LuxU is a phosphorelay protein from Vibrio. The site considered here is a helical surface that mixes hydrophobic side chains with acidic residues and serines, and the binder is a nanobody.

Target sequence: MELINKNKIAHLAQEIGEENVPILLDIFLSELSAYTQKLADQNLPDKIEYLKDISHALKSSAASFGADKLCAKAVDIDSKGKANCIFDEAEEVAAMRALIEETHRCYCHLMD

Starting nanobody: EVQLVESGGGLVQAGGSLRLSCVASGIIDMSDWMAWYRQPPGNERDWVATISFARTVYADSVKGRFTVSRDNAKNTLYLQMNSLEPEDTATYYCWDFAGRIWGQGTLVTVSS

The predicted pose of the binder on its target:
């Protein structure tokens, strides 16, 4: 399972036009940064609920941009949330933060 | 089966306003990433705006004049277009990242 699948980025380009992909990718990267900032925020009252919310959103966006590892993690969390599974908050938040940060760095290097 | 249906297009004089709707049907959750695009006559589709989990972003050409909103209970995405200009003449499409589909489009014609 790849961190970034370039074939999916190429497929997105065919669907929406090559010139539009950098615009959407920039929005996606900004979204990822916002997620990690919120997950690190000690004042966030319900980190598990936020984690479920962003995981639901990430299923489609991560898939479209080829972030396959992030997509798989988001699908896992969203499925567990819908099944009312009990989460180890510290473990799940740390794992998602690390994966988002790694994914973000990889896209930044790819765009260089 | 996922379908998107745009409506609200029509003929309007420069300076006028229109509100477009995009209704999603099927298993799509409208809380995900959605976008508006437009295709001027004889040109390629151009990005207009994206609404994501955390933010709404607009193309510079429509900033301050167009507003995206959504009603998740109705699975409907809206585009409020104010201060319309002849250059806004296009077929307007919505795009759903969850379903990876385009709607059929709604024509907006702005006369001088």

Residues are numbered sequentially along each chain, not by an antibody scheme. Every structure and outcome here is a computed prediction, not a laboratory measurement. Each round is compared with the baseline, the best design so far.

## Round 1: positions 28, 54 and 55

The binder's Ile28 in CDR1 has no steady target contact. In CDR2, Ala54 hydrogen-bonds through its backbone to target Glu31, and Arg55 hydrogen-bonds to target Ser30. What happens to affinity with Ile28 to Val, Ala54 to Val and Arg55 to Leu?

Prediction: Affinity rises, and this becomes the baseline. Val54 keeps the backbone bond and packs against target Glu31 and Tyr35, Leu55 rests on Ser30, and Val28 stays clear of the target. The added packing probably helps, since even polar residues offer carbon surfaces to lean on.

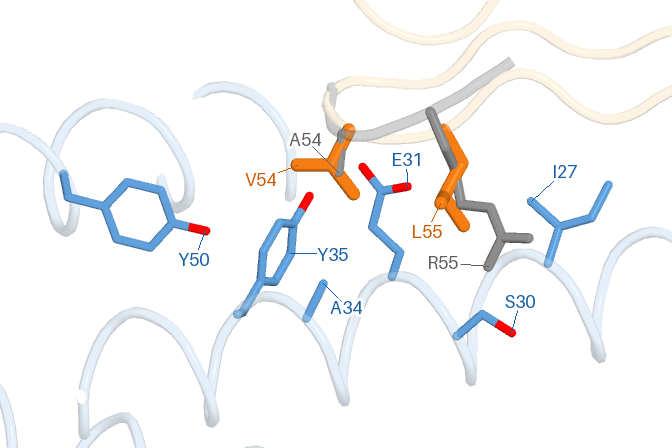
Ala54 to Val and Arg55 to Leu near target Ser30, Glu31 and Tyr35, with old side chains gray, new ones orange and target residues blue. Each close-up shows one of several predicted models, with close polar atoms joined by dashes; the text goes by what most predictions agree on, which may be fewer bonds.

## Round 2: positions 97, 98 and 100

In the binder's CDR3, Phe97 lies against target Leu24 and Phe65, Ala98 grazes Ser60, and Arg100 forms a salt bridge with Glu15 and a hydrogen bond to Ser64. How would Phe97 to Trp, Ala98 to Ser and Arg100 to Tyr change the interaction?

Prediction: They would weaken it, so the baseline stays. Both new rings reach target Leu12 and Ser64, while Ser98 makes only glancing contact. The salt bridge disappears, and the wider coverage apparently fails to compensate.

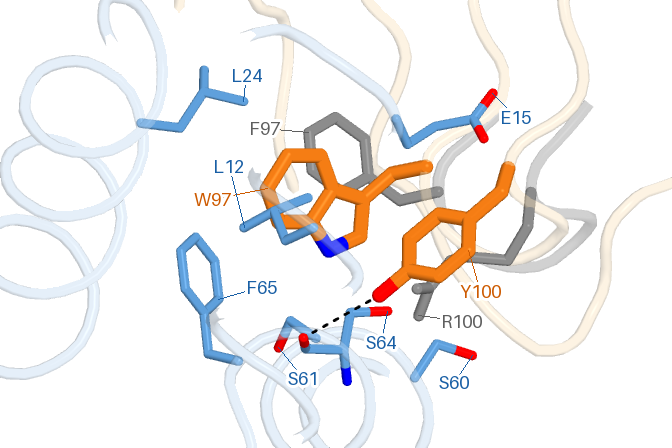
Phe97 to Trp and Arg100 to Tyr near target Leu12, Glu15, Leu24 and Ser64.

## Round 3: positions 53 and 54

The binder's Phe53 covers target Asp53, Ile54 and Ala57, while its Val54 meets Glu31 and Tyr35. Do Phe53 to Asn and Val54 to Tyr make this a weaker binder?

Prediction: Yes, far weaker, and both are dropped. Asn53 only brushes target Ala57, and Tyr54 moves onto the patch that the phenylalanine covered. A ring supplied from the neighboring position seems a poor replacement.

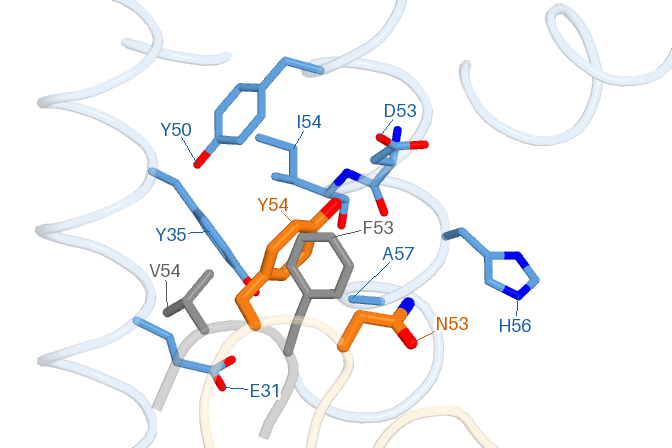
Phe53 to Asn and Val54 to Tyr near target Tyr35, Asp53, Ile54 and Ala57.

## Round 4: positions 52 and 53

The binder's Ser52 hydrogen-bonds to target Glu31, as does the backbone of Phe53, whose ring covers target Asp53, Ile54 and Ala57. Do Ser52 to Thr and Phe53 to Leu improve binding, or are they a liability?

Prediction: They improve binding and join the baseline. Thr52 keeps the hydrogen bond and also packs on Glu31. Leu53 retains the ring's partners and touches target Tyr35. The pair likely tightens the fit while preserving the existing chemistry.

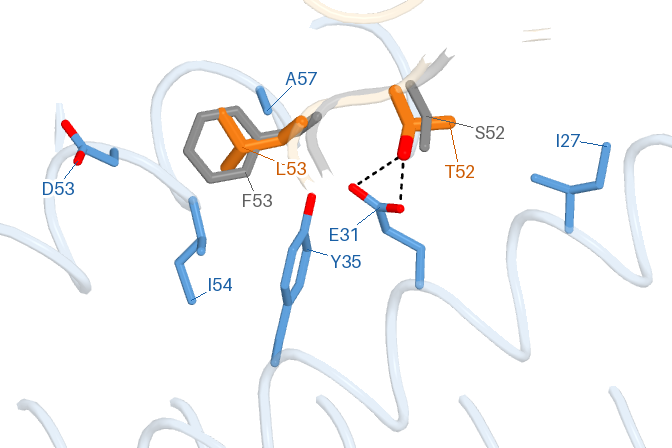
Ser52 to Thr and Phe53 to Leu near target Glu31, Tyr35, Ile54 and Ala57.

## Round 5: positions 31 and 52

The binder's Ser31 in CDR1 skims target Ser60, and Thr52 bonds to and rests on target Glu31. Is the effect of Ser31 to Arg and Thr52 to Arg on affinity positive, negative or null?

Prediction: Strongly negative, and neither is kept. Arg31 reaches target His56, and Arg52 forms a salt bridge with Glu31. However, binder Leu53 loses its hold on Glu31 and Tyr35, suggesting that the long side chains displace the loop.

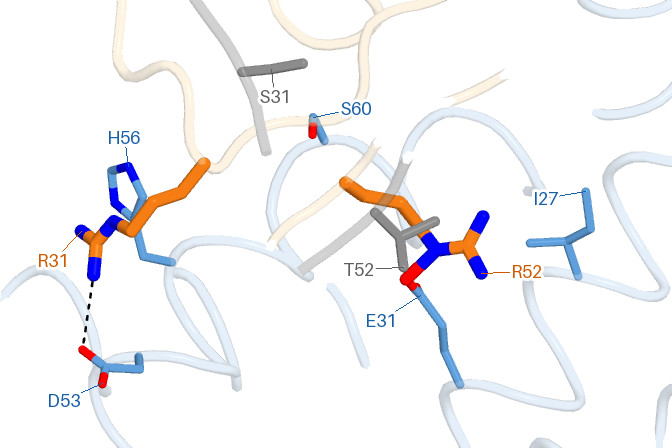
Ser31 to Arg and Thr52 to Arg near target Glu31, His56 and Ser60.

## Round 6: positions 54 and 57

In CDR2, the binder's Val54 sits against target Glu31 and Tyr35, and Val57 against Ile27. What happens to affinity with Val54 to Leu and Val57 to Ile?

Prediction: Affinity falls, so both valines remain. Leu54 adds contact with target Ala34, and Ile57 still meets Ile27. The contacts show no clear cause, though the extra bulk may fit poorly.

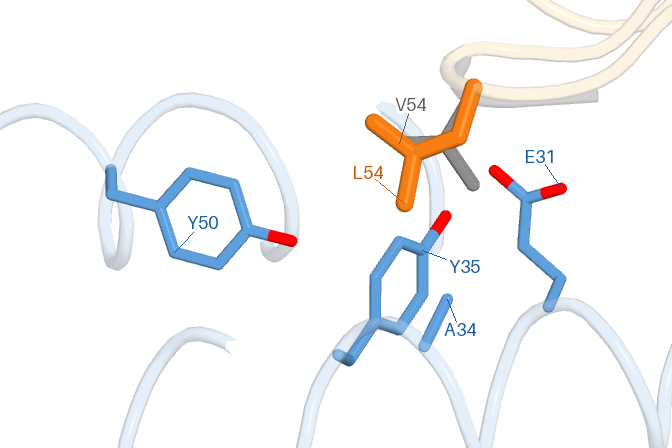
Val54 to Leu near target Glu31, Ala34 and Tyr35.

## Round 7: positions 55 and 57

The binder's Leu55 lies across target Ser30 and Glu31, and Val57 touches Ile27. How would Leu55 to Ala and Val57 to Leu change the interaction?

Prediction: They would weaken it greatly, and both are discarded. Ala55 makes no steady contact, while Leu57 gains no new partner. Uncovering Ser30 and Glu31 is a plausible cost, as is crowding at Ile27.

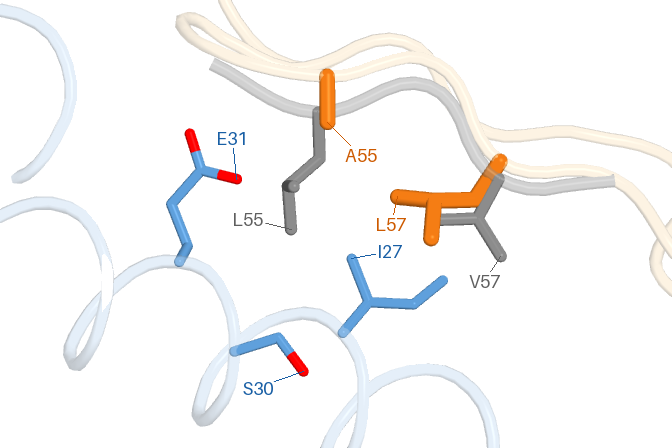
Leu55 to Ala and Val57 to Leu near target Ile27, Ser30 and Glu31.

## Round 8: positions 57 and 97

The binder's Val57 contacts target Ile27, and Phe97 contacts Leu24 and Phe65. Do Val57 to Ala and Phe97 to Leu make this a weaker binder?

Prediction: Not weaker but stronger, giving a new baseline. The binder's Ala57 still reaches Ile27, and Leu97 shifts to target Ser61 and Ser64. Binder Trp33 and Trp47 now meet Leu24, although Trp33 gives up target Phe28, Glu31 and Ser61. The binder's Arg45 backbone also bonds to target Asn20. The smaller side chains may let the nanobody settle more snugly.

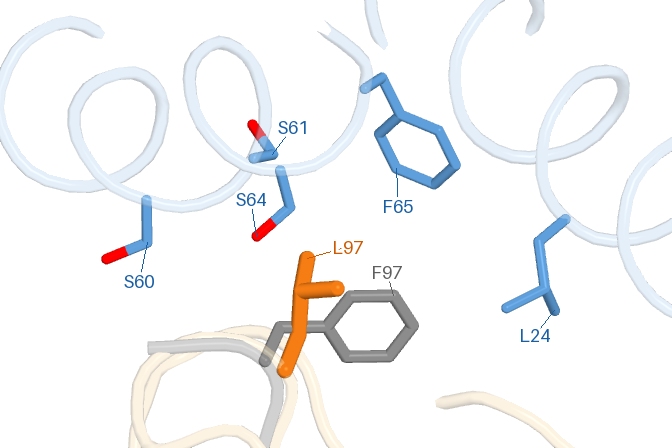
Phe97 to Leu near target Leu24, Ser61, Ser64 and Phe65.

## Round 9: positions 55, 97 and 100

The binder's Leu55 covers target Ser30 and Glu31, Leu97 covers Ser61 and Ser64, and Arg100 pairs with Glu15. Do Leu55 to Lys, Leu97 to Ala and Arg100 to Gln improve binding, or are they a liability?

Prediction: They are a serious liability, and the baseline stands. Lys55 hydrogen-bonds to target Ser30, Gln100 to His11, and the Ala97 backbone to Ser64. These bonds probably cannot repay the lost salt bridge and packing, including that of binder Trp95 on target Ile16 and Leu24.

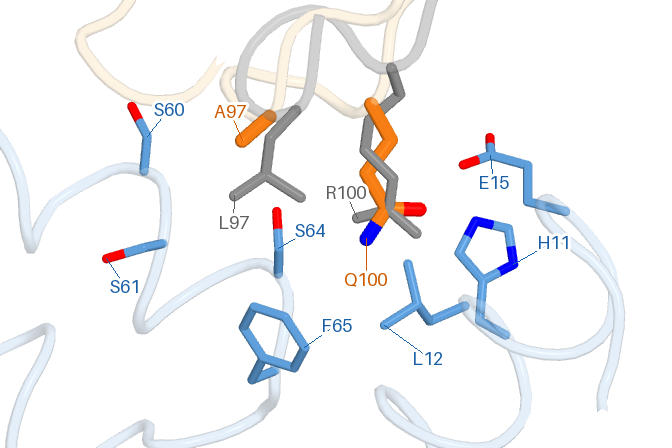
Leu97 to Ala and Arg100 to Gln near target His11, Glu15, Ser60 and Ser64.

## Round 10: positions 55 and 97

The binder's Leu55 rests on target Ser30 and Glu31, and Leu97 on Ser61 and Ser64. Is the effect of Leu55 to Ile and Leu97 to Arg on affinity positive, negative or null?

Prediction: Strongly negative, so both leucines stay. Ile55 keeps the same partners, and Arg97 extends to target Phe65 without finding a salt bridge. An unpaired charge beside this hydrophobic surface may be costly, and binder Trp47 also leaves target Leu24.

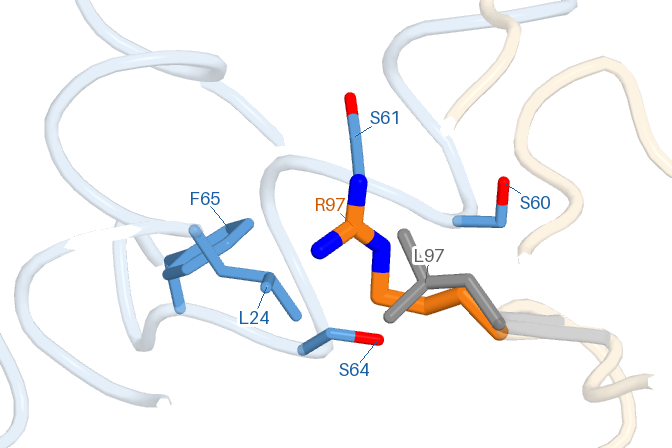
Leu97 to Arg near target Leu24, Ser61, Ser64 and Phe65.

## Round 11: positions 97 and 100

The binder's Leu97 touches target Ser61 and Ser64, while Arg100 forms its salt bridge with Glu15. What happens to affinity with Leu97 to Tyr and Arg100 to Tyr?

Prediction: Affinity holds about steady, and the baseline is retained. Tyr97 packs on target Leu24 and Phe65, and Tyr100 spreads over His11, Leu12, Glu15 and Ser64. This coverage seems to offset losing the salt bridge, unlike in round 2, where Tyr100 has different companions.

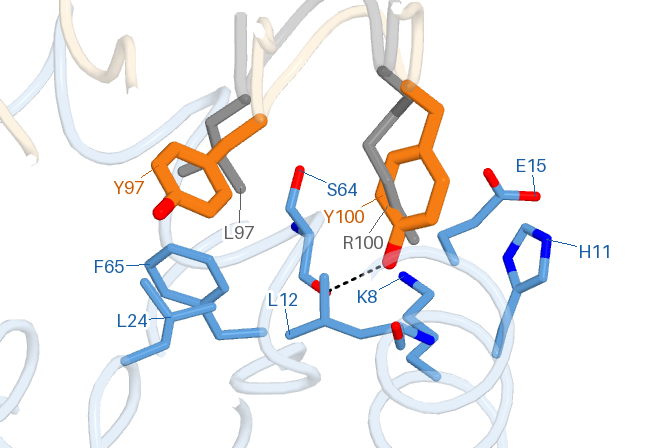
Leu97 to Tyr and Arg100 to Tyr near target Leu12, Glu15, Leu24 and Phe65.

## Round 12: positions 52, 54 and 95

The binder's Thr52 bonds to target Glu31, Val54 meets Glu31 and Tyr35, and Trp95 in CDR3 spans Leu12, Ile16 and Leu24. How would Thr52 to Asn, Val54 to Met and Trp95 to Tyr change the interaction?

Prediction: They would weaken it, and none is adopted. Asn52 loses the hydrogen bond, Met54 keeps only Tyr35, and Tyr95 touches just Glu15 and Ile16. A looser grip on both Glu31 and the target's leucines is the likely cause.

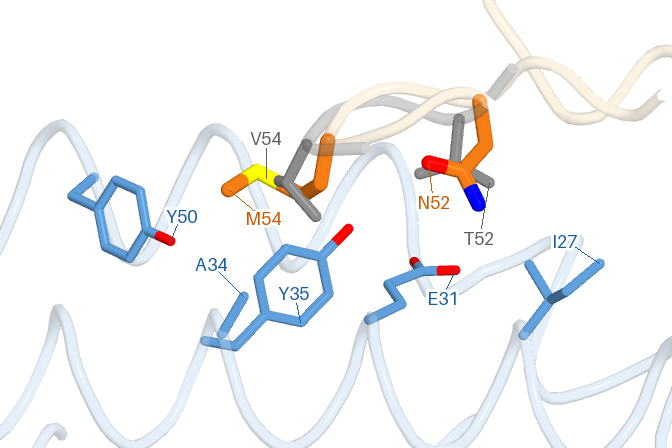
Thr52 to Asn and Val54 to Met near target Ile27, Glu31 and Tyr35.

## Round 13: positions 53 and 55

The binder's Leu53 lies on target Asp53, Ile54 and Ala57, and Leu55 on Ser30 and Glu31. Do Leu53 to Met and Leu55 to Ala make this a weaker binder?

Prediction: Yes, much weaker, leaving the baseline in place. Met53 trades target Ala57 for Tyr35, and Ala55 again loses touch with the target. The echo of round 7 casts suspicion on the alanine, though it is never tested alone.

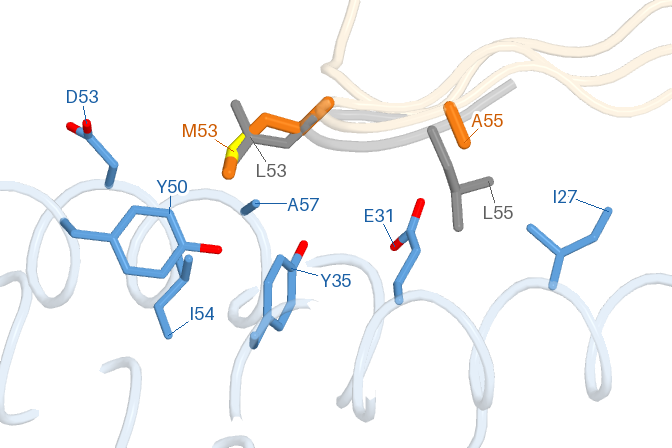
Leu53 to Met and Leu55 to Ala near target Glu31, Tyr35, Ile54 and Ala57.

## Round 14: positions 53 and 100

The binder's Leu53 covers the patch around target Ile54, and Arg100 pairs with Glu15. Do Leu53 to Ser and Arg100 to Ser improve binding, or are they a liability?

Prediction: They are a liability and are set aside. Ser53 hydrogen-bonds to target Tyr35, and Ser100 to Glu15. Small hydroxyl groups, which bond readily to water too, probably offer less than the packing and charge pairing they replace.

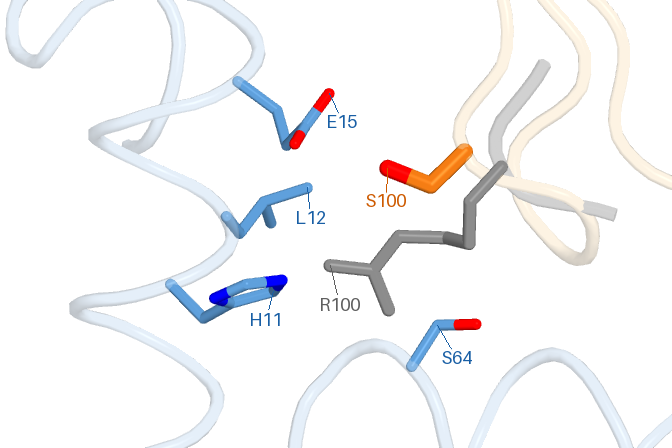
Arg100 to Ser near target His11, Leu12, Glu15 and Ser64.

## Round 15: positions 55, 98 and 100

The binder's Leu55 contacts target Ser30 and Glu31, Ala98 grazes Ser60, and Arg100 engages Glu15. Is the effect of Leu55 to Phe, Ala98 to Thr and Arg100 to Trp on affinity positive, negative or null?

Prediction: Negative, so the baseline holds. Phe55 reaches target Ala34, Thr98 bonds to Ser60, and Trp100 stretches from Lys8 to Ser64. Yet the salt bridge goes, and binder Leu53 and Val54 slip off target Ala57 and Tyr35, respectively. The added bulk may disturb the existing fit.

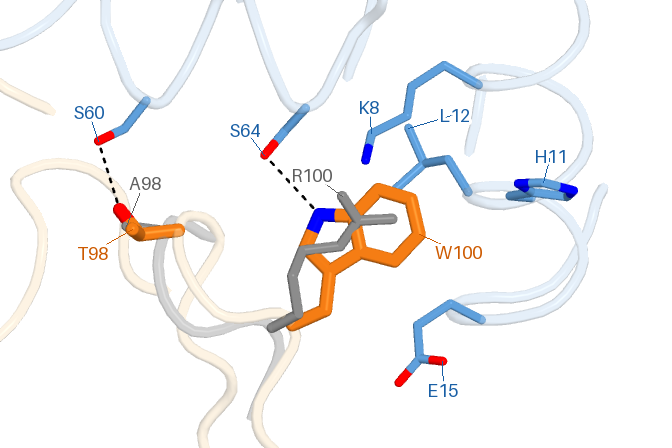
Ala98 to Thr and Arg100 to Trp near target Lys8, Glu15, Ser60 and Ser64.

## Round 16: positions 52 and 53

The binder's Thr52 hydrogen-bonds to target Glu31, and Leu53 packs on target Asp53, Ile54 and Ala57. What happens to affinity with Thr52 to Arg and Leu53 to Gln?

Prediction: Affinity falls sharply, and neither is carried forward. Arg52 forms a salt bridge with Glu31 and bonds to target Tyr35, but Gln53 hardly reaches the target, and binder Val54 and Leu55 lose packing. As in round 5, the charge pair seems to come at the loop's expense.

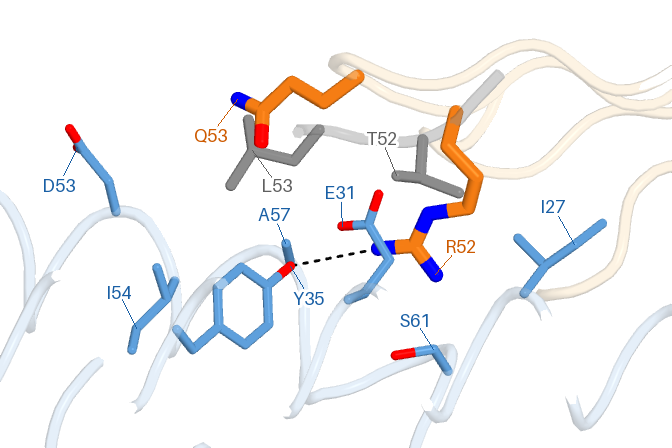
Thr52 to Arg and Leu53 to Gln near target Glu31, Tyr35, Ile54 and Ala57.

## Round 17: positions 55 and 98

The binder's Leu55 rests on target Ser30 and Glu31, while Ala98 skims Ser60. How would Leu55 to Ser and Ala98 to Gly change the interaction?

Prediction: They likely would not change it, and the baseline stays. Ser55 hydrogen-bonds to Glu31, and Gly98 remains marginal. That bond may stand in for leucine's packing, something an alanine side chain cannot do.

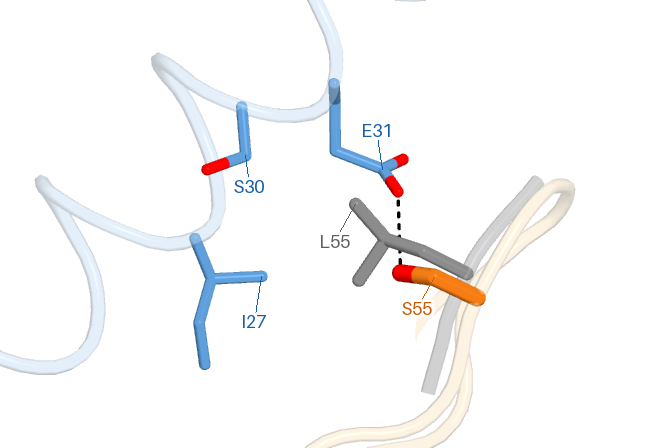
Leu55 to Ser near target Ile27, Ser30 and Glu31.

## What the predictions favor

The best design comes from round 8. It carries Val28, Thr52, Leu53, Val54, Leu55, Ala57 and Leu97, and is predicted to bind far better than the start, with a confidently modelled interface.

Final nanobody: EVQLVESGGGLVQAGGSLRLSCVASGIVDMSDWMAWYRQPPGNERDWVATITLVLTAYADSVKGRFTVSRDNAKNTLYLQMNSLEPEDTATYYCWDLAGRIWGQGTLVTVSS

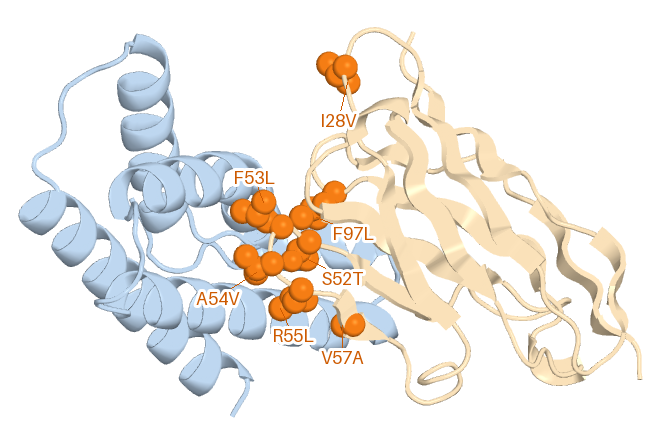
The final complex, with the target pale blue, the binder pale orange and side chains that differ from the start as orange spheres.

The modelled interface centers on target Leu12, Ile16, Ile23, Leu24, Ile27 and Phe65, covered by the binder's Trp33, Tyr37, Trp47, Trp95 and Trp102. Because substitutions always come in groups, the preferences around this aromatic core are inferences.

In the binder's CDR2, the predictions favor a small hydroxyl side chain at 52 for target Glu31, leucine at 53 for the patch around target Ile54, valine at 54 against target Tyr35, and a small residue at 57 against target Ile27. Position 55 does well with leucine's packing or serine's hydrogen bond. In CDR3, they favor leucine at 97 and arginine at 100 facing target Glu15, with a pair of tyrosines as a comparable alternative.

The predictions argue against arginine at binder positions 52 and 97, polar residues at 53, alanine at 55, and anything larger than valine at 54 or 57. On this target, they favor compact side chains that preserve their neighbors' fit over additional bulk.